The target was a bacterial DUF2442 domain-containing protein.

Target sequence: MNYLPQVVEAHHISGFIVSTRFDDGTEKCIDISQWFKGPVFAPLKDLKLFKKLFVEAGTLAWPNGVDIAPEALYAAREATKKRHNKPSQRTRPKAARR

Starting nanobody, numbered sequentially along the chain: EVQLVESGGGLVQPGRSLTLSCAASGSVFSARVMGWYRQAPGKQRELVAAILGGVTEYADSVKGRFTISRDNAKNSIYLQMNSLRPEDTALYYCARKSLGSPDAAYWGQGTQVTVSS

Co-folded model of the target and the binder:
Amino acid sequence: MNYLPQVVEAHHISGFIVSTRFDDGTEKCIDISQWFKGPVFAPLKDLKLFKKLFVEAGTLAWPNGVDIAPEALYAAREATKKRHNKPSQRTRPKAARR
Amino acid sequence: EVQLVESGGGLVQPGRSLTLSCAASGSVFSARVMGWYRQAPGKQRELVAAILGGVTEYADSVKGRFTISRDNAKNSIYLQMNSLRPEDTALYYCARKSLGSPDAAYWGQGTQVTVSS
């Protein structure tokens, strides 16, 4: 069976990167700009519009009527930027606790 | 939950015109990106035209000949096809177009357009 993932929560992070949480518990940060092609989707390059994203019908949507295929979000490579290492942070943050 | 009904196809001679119609049930289409796609025998399905509000987009092969339009009150989109060529022969589909996917979540049955002498 092909699972169709559903977005249950999303937040704008920075630029065109959005944090998503899916109904299976998966969380990913995804750079949406990878899909900005053609005149119909070009308005999302305006950050004022982009930041108005919301969750609708199990995926990300924008007020101008654009949405994104939830399977594209689920399959997308995570847009992780390494944080600056701080001296007080462990290299292995608590993963050893079980 | 969403039904798409394409119509208006037929057999026409090269150089003639046809208008395709797509009626959709449900309010989802009235505020969404919609597109016309086509699939010729032995070829992959391709986007022909897309529309969101007043913004339109066309495949290079049909630009200047085809016009997509939308009537939100009728929950319908249209494809005016002028100067038809044999290479326009295909099964034509309407569908919602989403960012990130070349395929639509919902396909209708399509309407056949055949351009032949």
């Amino acid at each position: 069976m092909n699972y169709l993932p559903q977005v249950v929560e999303a937040h704008h992070i920075s630029g065109f990167i959005v944090s998503t949480r899916f109904d299976d518990g998966t969380e990913k940060c995804i750079d949406i700009s990878q899909w900005f092609k053609g005149p119909v989707f070009a308005p999302l390059k305006d950050l004022k519009l982009f930041k108005k994203l919301f969750v609708e019908a199990g995926t990300l949507a924008w007020p101008n009527g654009v949405d994104i295929a939830p399977e594209a979000l689920y399959a997308a490579r995570e847009a992780t930027k390494k944080r600056h290492n701080k001296p007080s942070q462990r290299t292995r943050p608590k993963a050893a606790r079980r | 939950e969403v039904q798409l009904v394409e119509s208006g196809g037929g057999l026409v001679q090269p150089g003639r015109s046809l208008t395709l119609s797509c009626a959709a049930s449900g309010s989802v289409f009235s505020a969404r990106v919609m597109g016309w796609y086509r699939q010729a025998p032995g070829k992959q399905r391709e986007l022909v035209a897309a529309i969101l509000g007043g913004v339109t987009e066309y495949a290079d092969s049909v630009k200047g000949r085809f016009t997509i339009s939308r009537d939100n009150a009728k929950n319908s989109i249209y494809l005016q096809m002028n100067s038809l060529r044999p290479e326009d022969t295909a099964l034509y589909y309407c569908a919602r177009k989403s960012l990130g996917s070349p395929d639509a979540a919902y396909w209708g049955q399509g309407t056949q357009v055949t351009v032949s002498s």

All structures and outcomes here were computed from models of the binding interface; none was measured.

The first step combined K97F, L99M and S101Y in CDR3 and was predicted to be tolerated, leaving the starting design as the baseline. The binder's Leu99 had rested against target Trp35, Phe41 and Ile68. Methionine kept these contacts and the backbone hydrogen bonds to target Asp67 and Ala69, while also reaching Phe36, Leu44, Trp62 and Val66. The new aromatic rings added contact with target Val40 and Ala69, yet the extra packing brought no net gain.

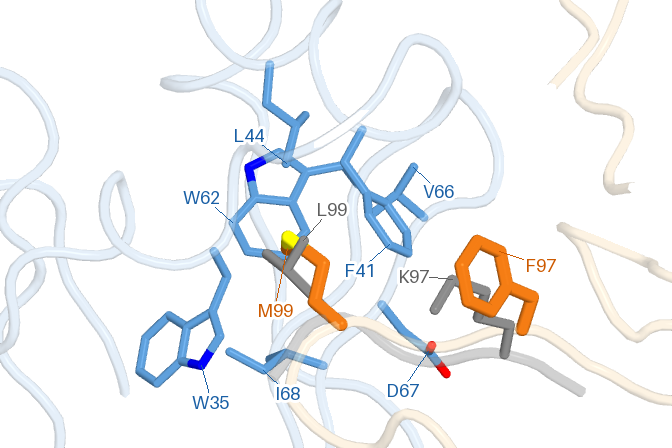
L99M and K97F, with old side chains in gray, new ones in orange and target residues, including Trp35, Phe41 and Ile68, in blue. Here and below, any dashes link polar atoms that lie close in one sampled model; a bond that most other predictions lack is treated as absent in the text.

I51P, L99V and S101D gave a far poorer predicted binder, which could not be placed reliably on the target. Proline may have distorted the strand leading into CDR2, or valine may have been too short to fill Leu99's hydrophobic site.

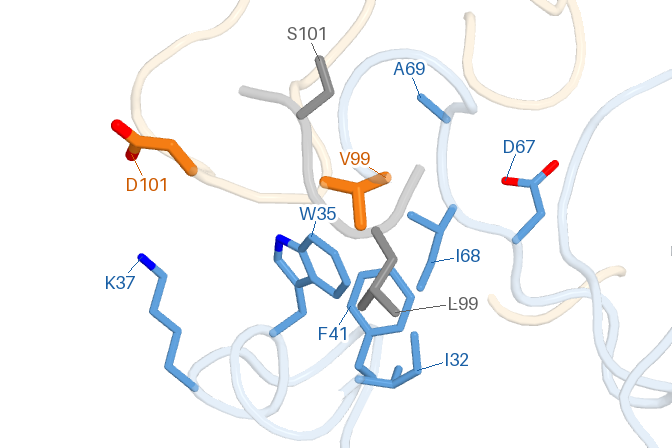
L99V and S101D near target Trp35, Phe41, Ile68 and Ala69.

L52H with L99W was predicted to be severely damaging, and no dependable binding arrangement emerged. In the baseline, CDR2's Leu52 lay against target Val40, Asn64 and Gly65. Rigid rings may have fitted poorly in place of either leucine.

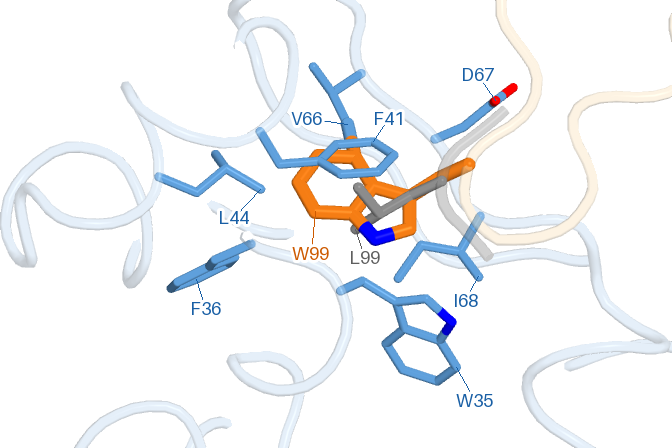
L99W among target Trp35, Phe41, Leu44 and Ile68.

With A31T, E57D and K97I, the modelled interface held level, and the baseline stayed. The binder's Glu57 had lain along target Gly38, Pro39 and Val40, hydrogen-bonding to the Val40 backbone. The shorter aspartate retained only the Pro39 contact, while the new threonine and isoleucine merely grazed the target. That hydrogen bond was evidently dispensable in this combination.

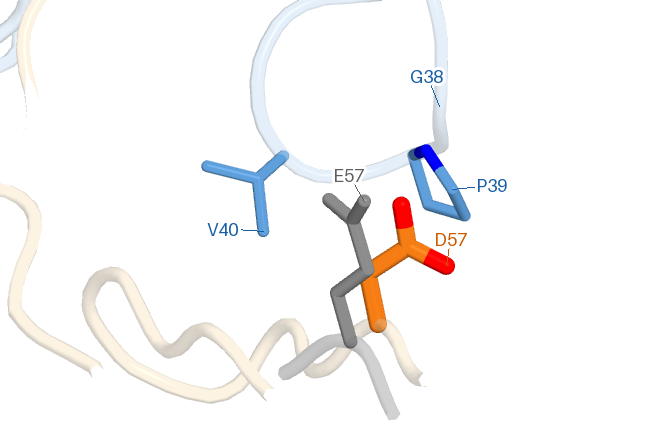
E57D beside target Gly38, Pro39 and Val40.

The modelled interface deteriorated sharply with K97F, S98E and S101F, leaving the binder's placement uncertain. Its Ser98 had donated or accepted a hydrogen bond at target Asp67, so glutamate plausibly brought like charges together, although the phenylalanines could also have contributed.

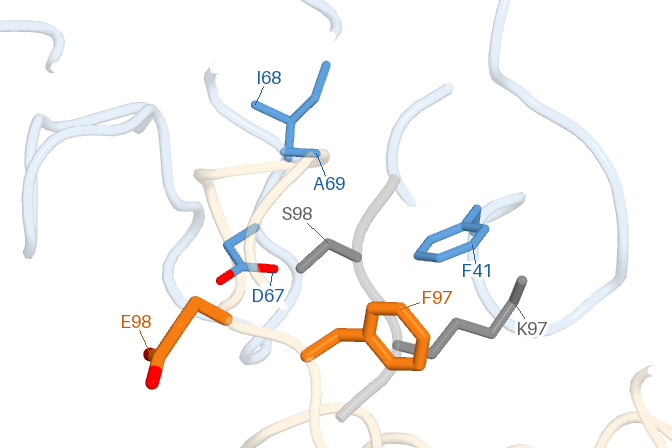
S98E and K97F laid onto the earlier design's pose, with target Phe41, Asp67, Ile68 and Ala69.

A31G and K97I produced a better predicted binder and became the new baseline. Like the lysine before it, binder Ile97 met target Phe41, while Gly31 in CDR1 only skimmed target Gly65. An uncharged aliphatic side chain suits an aromatic neighbor, but K97I had also appeared in the neutral fourth step, and these nearly unchanged contacts did not explain the gain.

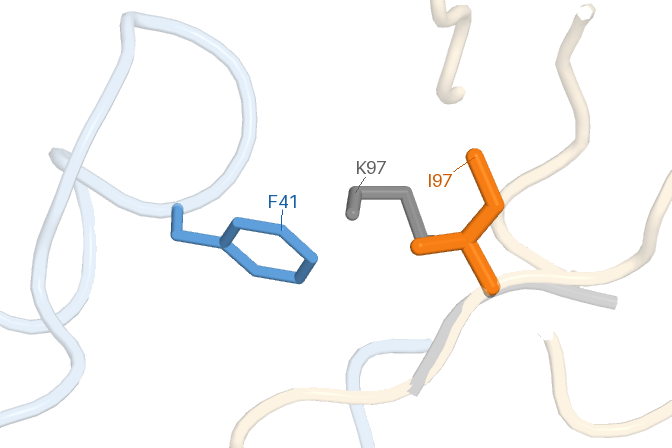
K97I next to target Phe41.

Together, R32K, E57D and G100D were predicted to be highly damaging, and yielded no trustworthy complex. The binder's Arg32 had formed a salt bridge with target Glu56, and its Gly100 had sat at the edge of target Trp35, Ile68 and Ala72. The first two mutations conserved charge, making a new carboxylate beside that nonpolar patch a reasonable, unproven suspect.

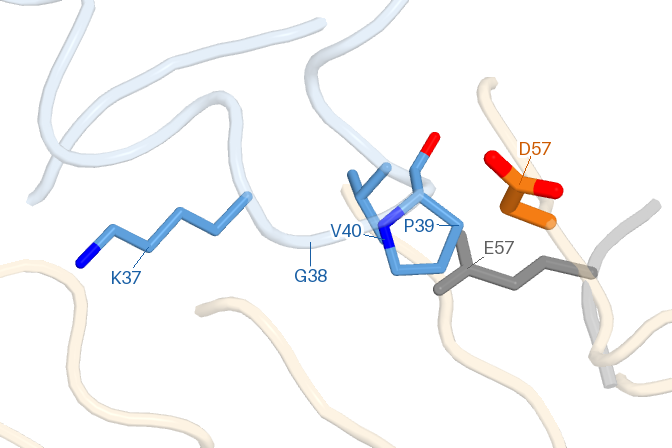
E57D along the target loop from Lys37 to Val40.

G31Y, E57A and G100P made a poorer predicted binder. Alanine at binder position 57 lost the contact with target Gly38 and the hydrogen bond to Val40. Binder Pro100 gained packing against target Trp35 and Ala72, and binder Ser101 against target Phe41, but these additions apparently did not offset the combination's costs.

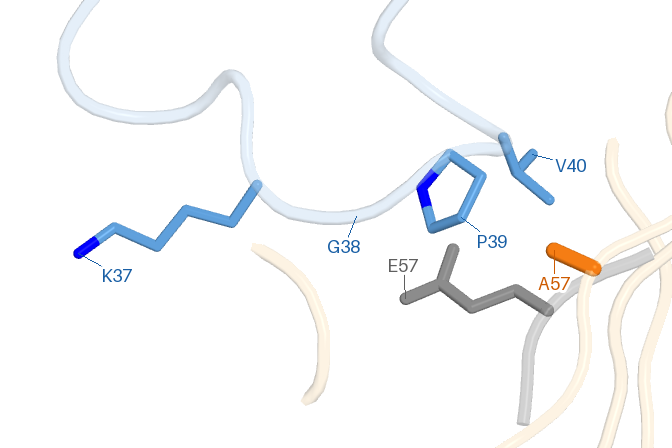
E57A facing target Lys37, Gly38, Pro39 and Val40.

After L52W, S98G and G100L, the modelled interface deteriorated greatly, with no convincing docked arrangement. Glycine removed the hydroxyl that had bonded to target Asp67, and both other mutations added bulk. Crowding or an altered CDR3 shape could have been responsible.

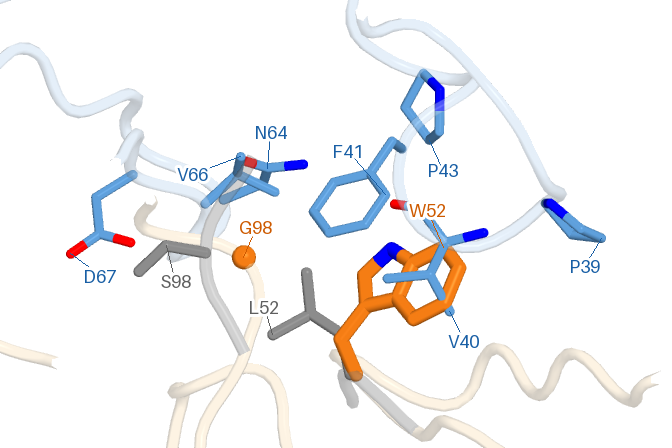
L52W and S98G superimposed on the earlier design's pose, near target Val40, Phe41, Asn64 and Asp67.

L52T paired with E57N was predicted to be damaging. Threonine only brushed target Asn64, where leucine had pressed against both Asn64 and Val40. Asparagine touched target Pro39 and Val40 but lacked the backbone hydrogen bond. The binder's Val33 and Val55 also lost contact with target Val40, suggesting a general loosening around this loop.

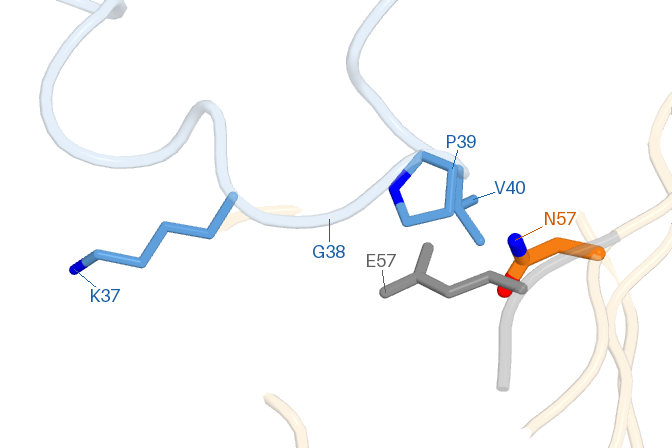
E57N with target residues Lys37 to Val40.

I97H and S98H gave an equally good predicted binder and were not carried forward. Binder His97 still met target Phe41, and binder His98 preserved the hydrogen bond to target Asp67, though its packing narrowed to Ala69. Position 98 therefore seemed to have room for a ring.

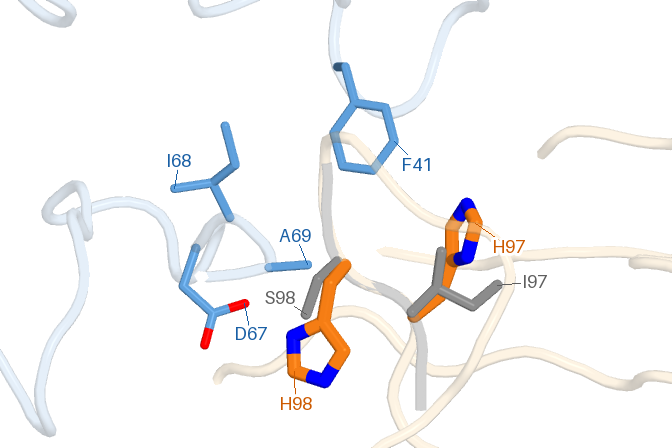
S98H and I97H beside target Phe41, Asp67, Ile68 and Ala69.

V33F and V55Y were predicted to be very damaging, and the complex could not be modelled with confidence. Binder Val33 had nestled against target Val40 and Phe41, and binder Val55 against target Pro39 and Val40. Large aromatics at either position may have held that loop away.

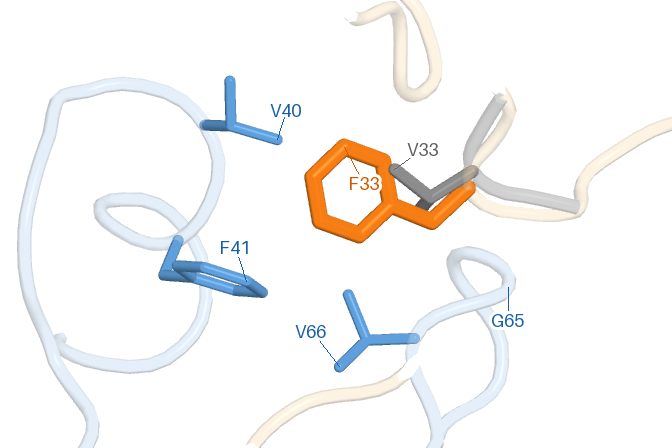
V33F near target Val40, Phe41, Gly65 and Val66.

The step carrying V33T, L52D and L99I yielded a much poorer predicted binder with no credible placement. Threonine and aspartate put polar groups where hydrophobic side chains had covered target Val40, probably an unfavorable exchange. Isoleucine, which branches closer to the backbone than leucine, may also have fitted badly.

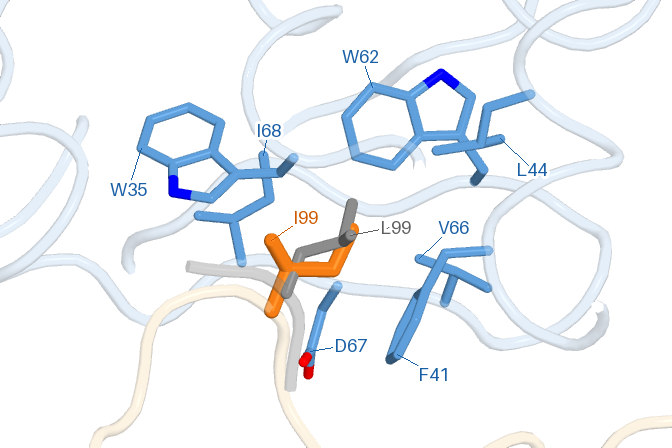
L99I among target Trp35, Phe41, Trp62 and Ile68.

T56S and G100A were predicted to be tolerated, without displacing the baseline. Binder position 56 had little contact to lose, and the new methyl group at 100 settled against target Trp35 and Ile68. Elsewhere, binder Glu57 gained packing with target Val40, while binder Ser98 lost it with target Ala69.

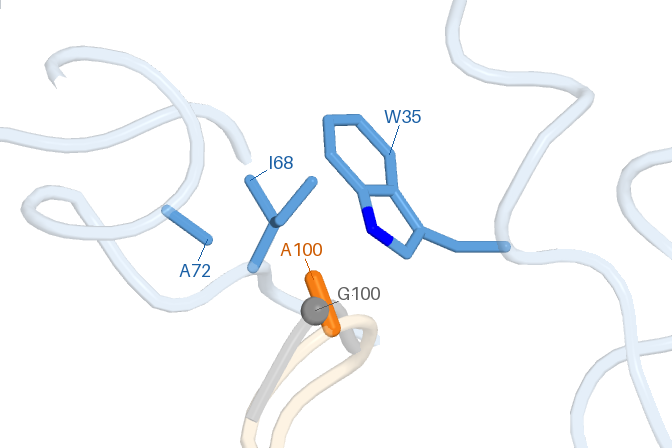
G100A beside target Trp35, Ile68 and Ala72.

With G31A, I51L and S101F, the modelled interface deteriorated. All three positions made only glancing contact before and after, but the binder's Glu57 lost its hydrogen bond to target Val40. The effect may have been indirect, through loop positioning.

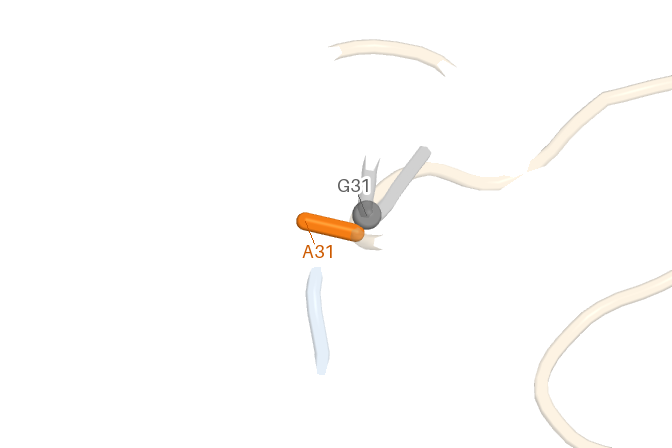
G31A, with no target residue close enough to be drawn.

R32S, L99I and G100D resulted in a far poorer predicted binder whose position on the target was unresolved. Serine could not maintain the salt bridge to target Glu56. The other two mutations had each appeared in an earlier severe loss, so no single cause could be assigned.

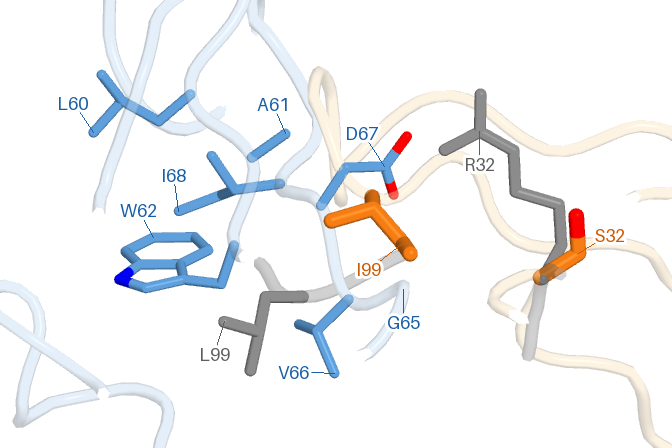
L99I and R32S laid onto the earlier design's pose, near target Trp62, Val66, Asp67 and Ile68.

G53K, S98Y and A105Q improved the modelled interface, and all entered the baseline. Where glycine had made no steady contact, CDR2's Lys53 hydrogen-bonded to the backbone of target Asn64. Binder Tyr98 gave up serine's hydrogen bond but still lay along target Asp67, Ile68 and Ala69, and binder Leu99 now reached target Trp62. Since Gln105 stayed clear of the target, the lysine, the tyrosine or both probably supplied the gain.

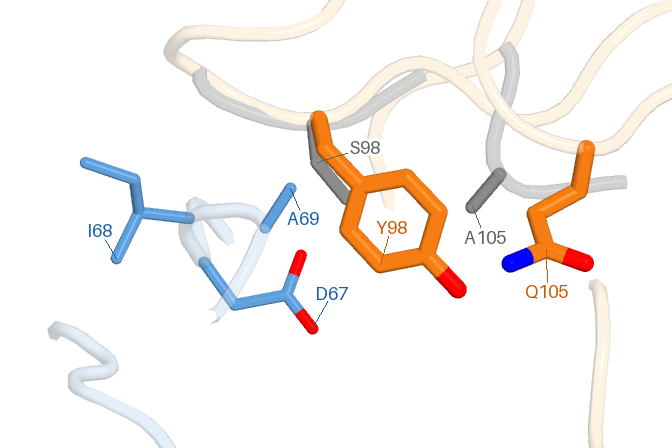
S98Y and A105Q, with target Asp67, Ile68 and Ala69.

L52Y with L99M was predicted to be strongly damaging. Tyrosine added a hydrogen bond to the backbone of target Asn64, and methionine again reached target Phe36 and Leu44. However, binder Glu57 lost its hold on target Gly38 and Val40, and binder Ile97 parted from target Phe41. Because L99M had been tolerated in the first step, displacement by the larger tyrosine seemed the likelier explanation.

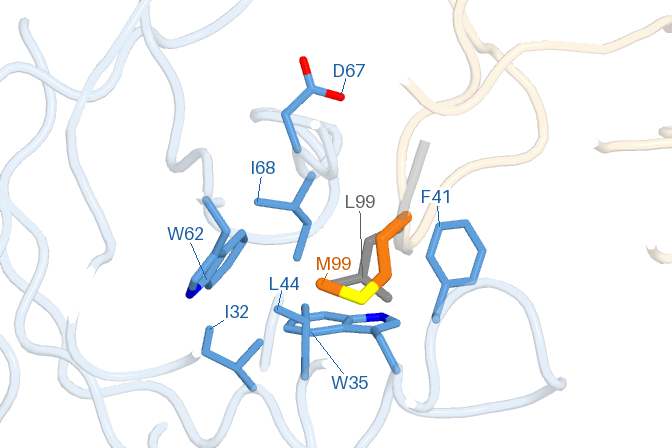
L99M among target Trp35, Phe41, Leu44, Trp62 and Ile68.

R32K, V55I and Q105A were predicted to be advantageous and formed the new baseline. Binder Lys32 kept the salt bridges that arginine had by then made with target Glu56 and Asp67, but dropped a hydrogen bond to the Gly65 backbone. Binder Ile55 covered target Pro39 and Val40 as valine had, perhaps more snugly. The binder's restored Ala105 made no lasting contact, and its Ile97 left target Phe41, so the contacts gave no clear reason for the improvement.

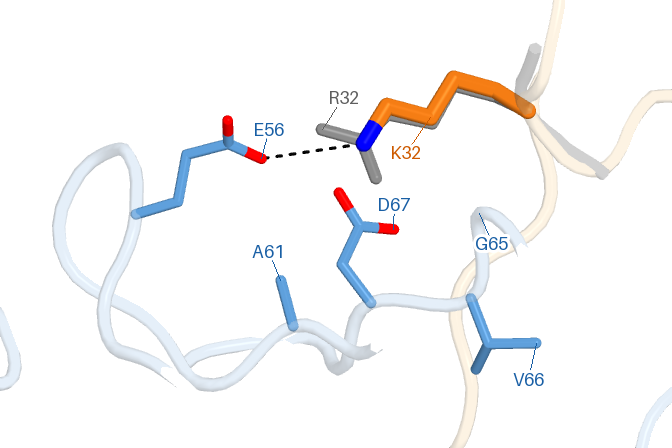
R32K near target Glu56, Gly65 and Asp67.

This variant was the best overall, differing from the start by A31G, R32K, G53K, V55I, K97I and S98Y. It was a far better predicted binder than the starting design, although confidence in its modelled interface was only moderate.

Final sequence: EVQLVESGGGLVQPGRSLTLSCAASGSVFSGKVMGWYRQAPGKQRELVAAILKGITEYADSVKGRFTISRDNAKNSIYLQMNSLRPEDTALYYCARIYLGSPDAAYWGQGTQVTVSS

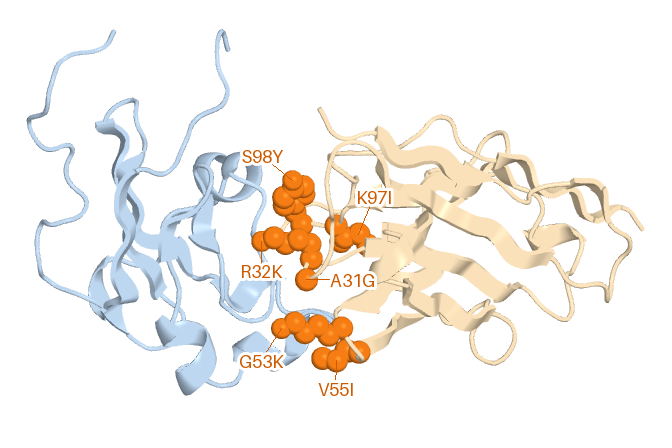
The whole final complex, with the target in pale blue, the binder in pale orange and side chains that differ from the start as orange spheres.

Against this target, the predictions favored leucine at binder position 99, with its side chain among target Trp35, Phe41, Trp62, Val66 and Ile68 and its backbone bonded to Asp67 and Ala69. They also favored aliphatic residues at binder positions 33, 52 and 55 around target Val40; every variant that replaced Leu52 fared worse. Glutamate at binder position 57 reached the Val40 backbone, a bond whose loss usually, but not always, accompanied a decline. Around this core, the preferred binder had positive charges at 32 and 96 facing the target's acidic Glu56 and Asp67 patch, lysine at 53 reaching the target's Asn64 backbone, and tyrosine at 98.

The predictions disfavored combinations with aromatic or polar replacements at binder positions 33 and 52, tyrosine at 55, valine, isoleucine or tryptophan at 99, or an acidic residue at 98 or 100, where glycine or alanine suited position 100 best. Because mutations always came in groups, these preferences remained inferences, but they pointed toward preserving the fit of the hydrophobic core over simply adding bulk.